# Side-chain changes in a nanobody against a predicted thioesterase

The target is a predicted thioesterase from Actinomycetes, possibly a single domain of it, and the binder is a 113-residue nanobody.

Target sequence: MSGEIAVVSNERRITVSPEDSASRWGNPGVEVLSTPAILGHVERLCADLLQPQLAPSEMTVGVRVVMNHRAPARIGEVVVIQATAAGDVSQPQFDFAVKSVDGSVLCDGVHQRAVVDADRFRARISG

Starting nanobody: QVQLVESGGGLVQPGRSLRLSCAASGYSISYLRGAWYRQAPGKQRELVASISLSGSTDYADSVKGRFTISRDNGKNTVYLQMNSLKPEDTAVYYCNVGNGKYWGQGTQVTVSS

Co-folded model of the target and the binder:
């Protein structure tokens, strides 16, 4: 058995924007990074990480998320979104975290995606 | 340190077979696209075969039906089975993983009578 070897990972820095705000989800005046926005950023990071490794006809769709939303981040705050491949490649999965610039964990969890044929998937949902 | 080590090249007669292996160390290829490229002297490097992280394969028209790419993630290895070899298959064959990210040093395949 070989020892520990590196695996696919990446991170992305974002500045929390008004489009990310909880106020867009029926919470007037609550101007913090929303749980749905975190999921959107995590999905984008994971999908972008996988896409170059797929056939041109393939894409991924989200199929599972477990999220612990631990602390807020204000509009204008910079956060770091991290994702690391984990689990069986037959169902690609990522351990993810969202951190403040000082390293405090704001959110963490697991996100799983499925590889699908893009044309076949679009046809299925059209009909 | 990430390394790709190709093996299995050589000199063979037309119509014969070779199996190329590309063993990766220092990095797991499970989530990475694998590929074989080839380059004849004076020519541009061309894609021969690729295999996605899901196992989906694609081949250059010139090798379809004769070459098969495969992977064994447990052995961290990508393979190219080359059957019915022709003189025009003569080239240096390069393993690539990660869609251009990591390259082997190449292994020579020569098909001649």
């Amino acid at each position: 058995m070989s020892g520990e070897i590196a695996v696919v990972s990446n991170e992305r820095r974002i500045t929390v924007s008004p489009e990310d705000s909880a106020s867009r989800w029926g919470n007037p005046g609550v101007e913090v990074l929303s749980t749905p926005a975190i999921l959107g950023h995590v999905e984008r990071l994971c999908a972008d990480l996988l896409q170059p490794q797929l056939a041109p006809s393939e894409m991924t769709v989200g199929v599972r998320v477990v999220m612990n939303h631990r602390a807020p981040a204000r509009i204008g705050e910079v956060v770091v979104i991290q994702a690391t491949a984990a689990g069986d490649v037959s169902q690609p999965q990522f351990d993810f975290a969202v951190k403040s610039v000082d390293g405090s964990v704001l959110c963490d969890g697991v996100h799983q995606r499925a590889v699908v044929d893009a044309d076949r998937f679009r046809a299925r949902i059209s009909g | 340190q990430v390394q790709l080590v190709e093996s299995g090249g050589g000199l063979v007669q037309p119509g014969r077979s070779l199996r190329l292996s590309c063993a990766a160390s220092g990095y797991s290829i499970s989530y990475l696209r694998g590929a074989w490229y080839r380059q004849a002297p004076g020519k541009q490097r061309e894609l021969v075969a690729s295999i996605s992280l899901s196992g989906s394969t694609d081949y250059a028209d010139s090798v379809k039906g004769r070459f098969t790419i495969s992977r064994d993630n447990g052995k961290n290895t990508v393979y190219l089975q080359m059957n019915s070899l022709k003189p025009e298959d003569t080239a240096v064959y390069y393993c690539n993983v990660g869609n251009g990210k990591y390259w082997g040093q190449g292994t020579q395949v020569t098909v001649s009578s």

The site combines the target's N-terminal stretch around Ala6, a helix end and adjoining residues from Leu50 to Glu58, the segment from Ala85 to Gln93, and Val115. Numbering is sequential along each chain and follows no antibody scheme.

Structures and outcomes are computed, not measured, and express a prediction model's assessment of each interface. Each mutant is made from, and compared with, the best design so far, called the reference.

## Tryptophan in place of Ser30, asparagine in place of Leu53

Per the model, binding with Trp30 and Asn53 moves sharply downward from the starting design. In CDR2, Leu53 lies against target Gln53, Leu54 and Val89, a largely nonpolar patch that may suit asparagine poorly. The mutant cannot be placed reliably, however, so its contacts are unknown and neither change can be singled out.

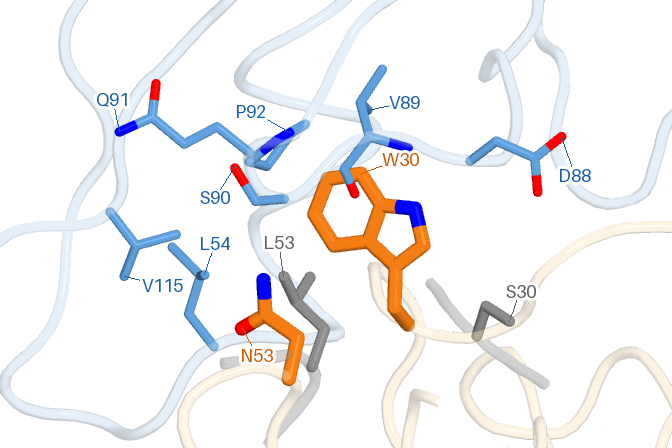
Asparagine in place of Leu53 and tryptophan in place of Ser30, with old side chains gray, new ones orange, and target residues including Leu54 and Val89 blue. Dashes in these pictures mark polar contacts in a single prediction; only those that persist from model to model count as bonds in the text.

## Glycine in place of Ser52

The Gly52 mutant is predicted to bind far more loosely than the reference. Ser52 in CDR2 rests on target Leu54 and Ala55 and hydrogen-bonds to Glu58, whereas glycine only grazes this surface. Contacts also shift in CDR1, but the missing hydroxyl is a likely cause.

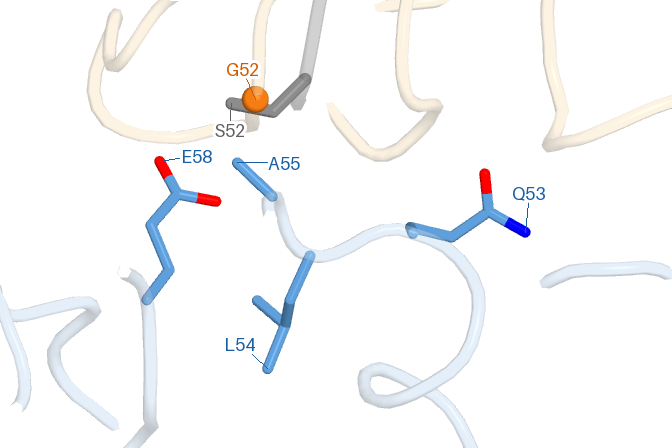
Glycine in place of Ser52, beside target Leu54, Ala55 and Glu58.

## Isoleucine in place of Tyr27

One would expect the Ile27 mutant to bind more tightly, and it becomes the reference. Tyr27 in CDR1 covers target Ala6, Val7 and Val8, while isoleucine reaches only Ala6. Binder Tyr31 gains packing against target Ala86, and binder Ser28 loses its backbone hydrogen bond to target Ala6. These contacts do not clearly explain the gain.

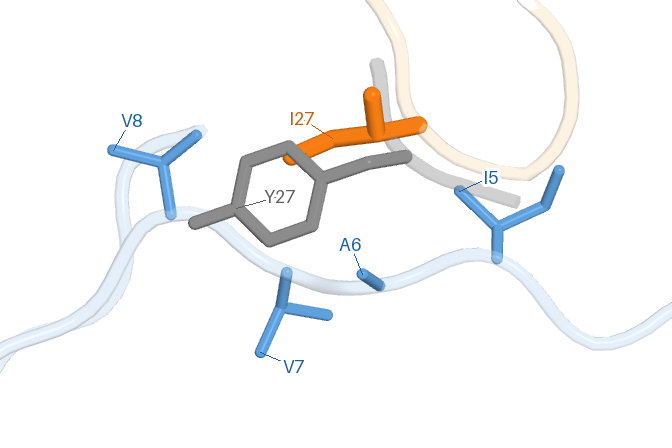
Isoleucine in place of Tyr27, beside target Ile5 to Val8.

## Glutamine in place of Gly26

The computed verdict on Gln26 is essentially unchanged binding, so the reference stands. Glutamine adds contact with target Gly3 and retains the hydrogen bond to Ala6, which joins the backbones and requires no particular side chain.

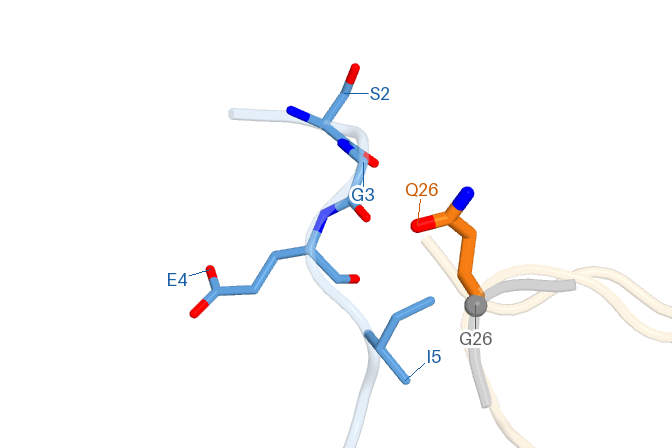
Glutamine in place of Gly26, near target Ser2 to Ile5.

## Tyrosine in place of Ile27, leucine in place of Tyr31

Modelled binding with Tyr27 and Leu31 moves downward. Tyr31 sits among target Val8, Ala85, Ala86, Val89 and Pro92, hydrogen-bonding to the backbone of Ala86, Gly87 and Gln93. Leucine, shorter and without a hydroxyl, touches only Pro92. That loss plausibly matters, but the mutant also reverses the favorable change at position 27.

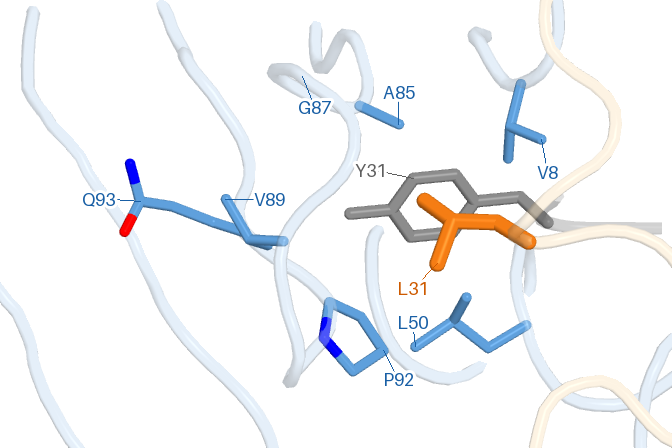
Leucine in place of Tyr31, among target Val8, Ala85, Val89 and Pro92.

## Phenylalanine in place of both Leu32 and Leu53

The model flags Phe32 with Phe53 as probably tighter, and both are carried forward. Phe53 keeps the contacts of leucine and extends to target Leu50, Pro92 and Val115, suggesting that the ring fills a hydrophobic hollow more completely. Phe32 exchanges target Gln53 for Val7 while holding Val8, and binder Ser28 regains its bond to target Ala6. Either ring, or both, may account for the improvement.

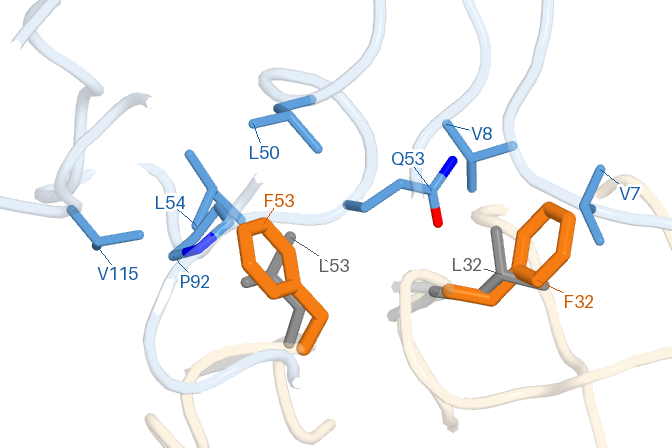
Phenylalanine in place of Leu32 and Leu53, with target Val7, Val8, Leu50, Pro92 and Val115.

## Glutamine in place of Gly26, alongside Phe32 and Phe53

In this background, one would expect the Gln26 mutant to bind about as tightly as the reference, which stays as it is. The backbone bond to target Ala6 persists, and the added side chain finds no steady partner.

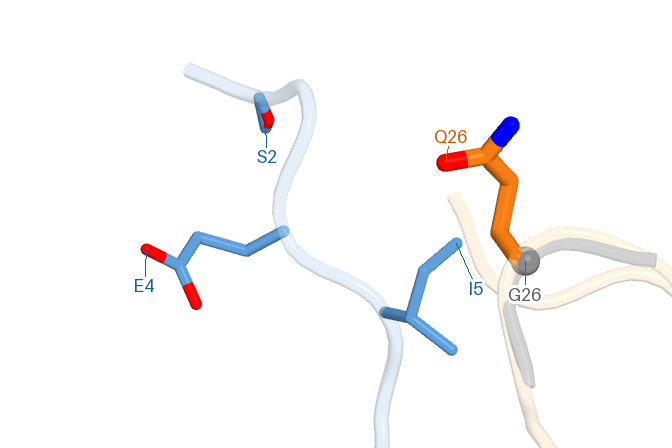
Glutamine in place of Gly26, near target Ser2, Glu4 and Ile5.

## Glutamine in place of Gly26, lysine in place of both Arg33 and Ser56

The predicted verdict on Gln26, Lys33 and Lys56 together is improved binding, and all three enter the reference. Lys33 retains arginine's contacts with target Gln53 and adds a hydrogen bond to the backbone of Leu54. Binder Lys56 lies against target Ala55 and Glu58, which serine scarcely reaches, and its positive charge may complement the glutamate. Since Gln26 alone is neutral, the lysines are the likelier contributors, though neither is tested separately.

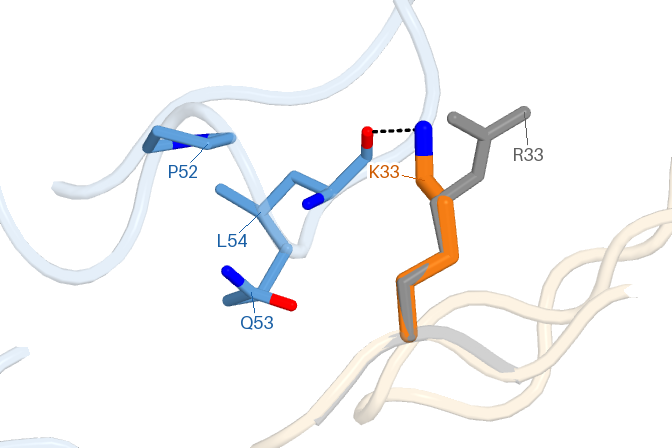
Lysine in place of Arg33, beside target Pro52, Gln53 and Leu54.

## Glutamine in place of Ser52

Per the model, binding with Gln52 falls steeply. Glutamine contacts target Gln53, Leu54 and Ala55 but lacks serine's hydrogen bond to Glu58. Binder Lys33 also loses its bond to target Leu54, and binder Ser54 its contact with target Val115. With glycine and glutamine both costly, the position appears to need a short hydrogen-bond donor.

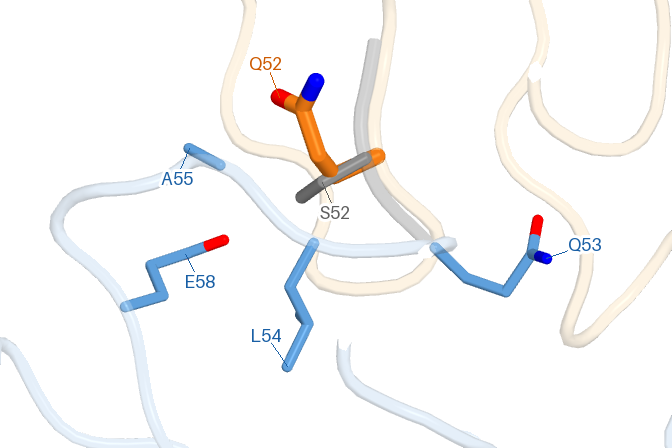
Glutamine in place of Ser52, beside target Gln53, Leu54, Ala55 and Glu58.

## Leucine in place of Asn99

The Leu99 mutant is predicted to be looser than the reference. Asn99 in CDR3 leans on target Pro52 and hydrogen-bonds to its backbone. Leucine is similar in size and preserves the packing, so loss of the amide's hydrogen bond is the probable explanation.

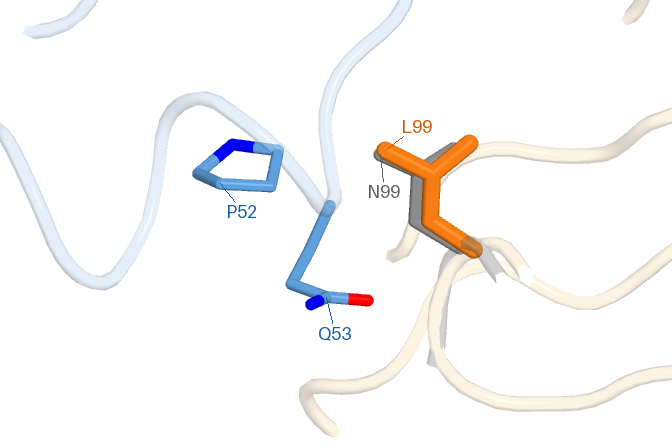
Leucine in place of Asn99, beside target Pro52 and Gln53.

## Tryptophan in place of Ser30, arginine in place of Tyr31

One would expect Trp30 with Arg31 to bind much more weakly. Arginine still bonds to the backbone of target Ala86 and Gly87, but gives up tyrosine's packing against Val8, Gly87, Val89 and Pro92 and its bond to Asp88. Tryptophan settles on target Val89, while binder Phe53 loses target Leu50. A charged chain may replace the ring poorly, although bulk at position 30 could also contribute.

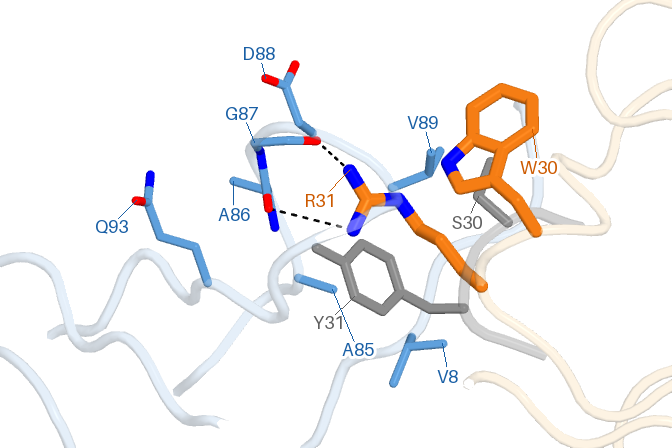
Arginine in place of Tyr31 and tryptophan in place of Ser30, with target Val8 and Ala85 to Val89.

## Phenylalanine in place of Ser30

The computed verdict on Phe30 is reduced binding. Serine only brushes target Val89, whereas phenylalanine lies against Asp88 and Val89. The added contact does not explain the decline, but it shows that touching more of the target need not help.

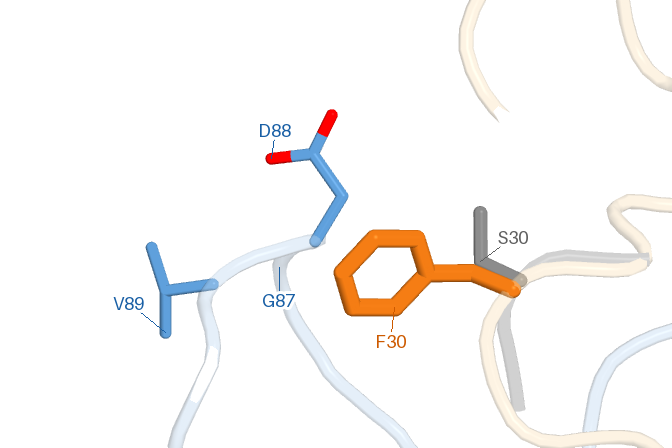
Phenylalanine in place of Ser30, beside target Gly87, Asp88 and Val89.

## Glutamate in place of Ser30, tyrosine in place of Phe53

Modelled binding with Glu30 and Tyr53 moves far downward. Tyrosine keeps most of phenylalanine's contacts, but both it and binder Ser54 lose target Val115. Glutamate meets target Val89. Burying a hydroxyl in a nonpolar hollow may be costly, as may placing an acid near target Asp88, and the two effects cannot be separated.

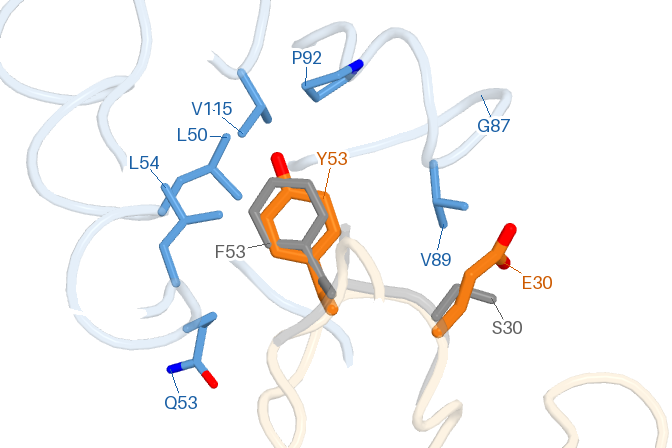
Tyrosine in place of Phe53 and glutamate in place of Ser30, with target Leu50, Val89 and Val115.

## Proline in place of Ser28, alanine in place of Gly98

The model flags Pro28 with Ala98 as probably much looser. Proline has no backbone amide hydrogen, and the bond from position 28 to target Ala6 disappears. Binder Tyr31 also loses its hold on target Ala86 and its packing against Gly87, suggesting a distorted CDR1. Ala98, like glycine, hardly meets target Gln53, but may still share responsibility.

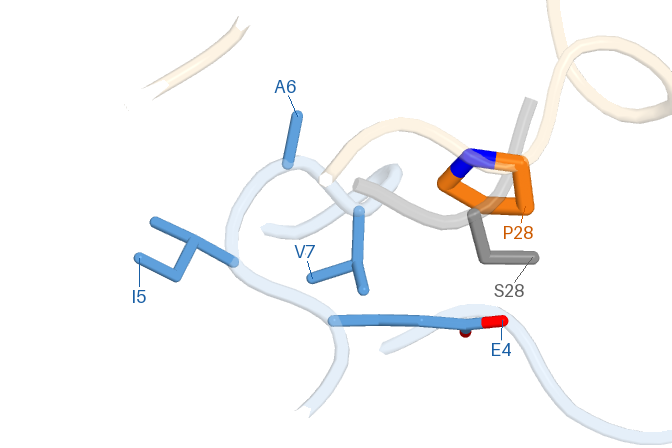
Proline in place of Ser28, beside target Glu4 to Val7.

## Glycine in place of Ser28, phenylalanine in place of Tyr31, isoleucine in place of Phe32

The mutant with Gly28, Phe31 and Ile32 is expected to bind far more weakly. Phe31 preserves the ring's packing but, lacking the hydroxyl, forms no hydrogen bonds to target Ala86, Gly87 or Asp88. Binder Gly28 loses the bond to target Ala6, and isoleucine largely withdraws from target Val7 and Val8. Any of these losses could contribute.

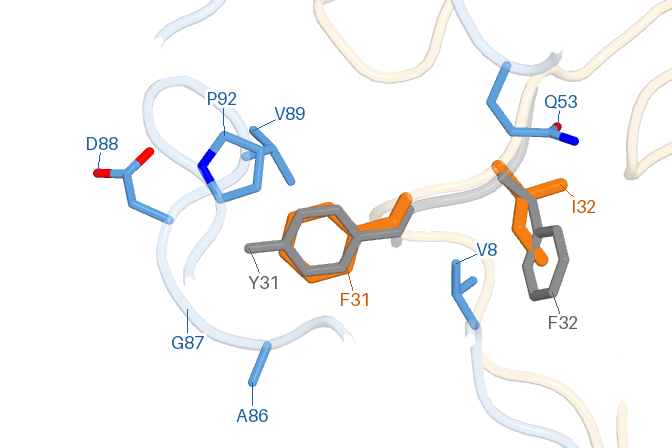
Phenylalanine in place of Tyr31 and isoleucine in place of Phe32, with target Val8 and Ala86 to Val89.

## Aspartate in place of Gln26

The predicted verdict on Asp26 is about the same binding, and glutamine stays. Aspartate maintains the bond to target Ala6, as glycine and glutamine do, consistent with a position that acts through its backbone.

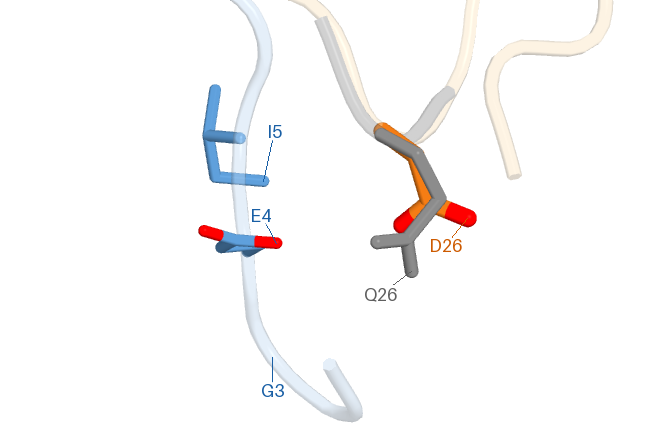
Aspartate in place of Gln26, near target Gly3, Glu4 and Ile5.

## Leucine in place of Phe32, tyrosine in place of Phe53, histidine in place of Tyr102

Per the model, binding with Leu32, Tyr53 and His102 drops sharply. Leucine leaves target Val7 and Val8 for Gln53, and histidine loses a marginal contact with target Ala6. Tyr53 keeps phenylalanine's contacts but brings a hydroxyl into mostly nonpolar surroundings. Binder Ser28 no longer bonds to target Ala6, and binder Tyr31 no longer packs against target Gly87. A loosened CDR1 and the added hydroxyl are both plausible causes.

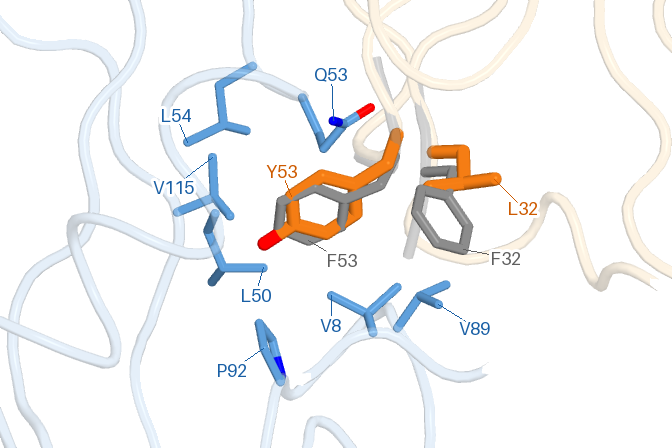
Tyrosine in place of Phe53 and leucine in place of Phe32, with target Val8, Leu50, Gln53 and Val115.

## The combined changes and what the target favors

The best design carries Gln26, Ile27, Phe32, Lys33, Phe53 and Lys56. It is predicted to bind far better than the starting nanobody, with a confidently modelled interface.

Final nanobody: QVQLVESGGGLVQPGRSLRLSCAASQISISYFKGAWYRQAPGKQRELVASISFSGKTDYADSVKGRFTISRDNGKNTVYLQMNSLKPEDTAVYYCNVGNGKYWGQGTQVTVSS

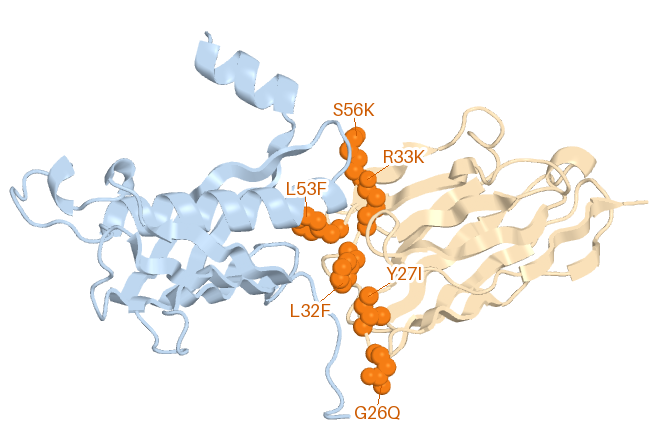
The final complex, with the target pale blue, the binder pale orange, and side chains that differ from the start as orange spheres.

The predictions favor an aromatic center on the binder: Tyr31 packing against and hydrogen-bonding to the target segment around Gly87, Phe32 covering target Val7 and Val8, and Phe53 among target Leu50, Pro92 and Val115. The evidence for these rings comes from combined changes. Single changes support small, polar Ser52 facing target Glu58, the amide of Asn99 at target Pro52, and isoleucine over tyrosine at position 27. Lysines at binder positions 33 and 56 are favored together, while positions 26 and 28 hold target Ala6 through their backbones, with 26 accepting every side chain tried.

The predictions disfavor removing or enlarging the side chain at binder position 52, leucine at 99, and a bulky residue at 30. With less certainty, because other changes accompany them, they also argue against replacing Tyr31, shrinking Phe32, adding a polar group at 53, or placing proline or glycine at 28.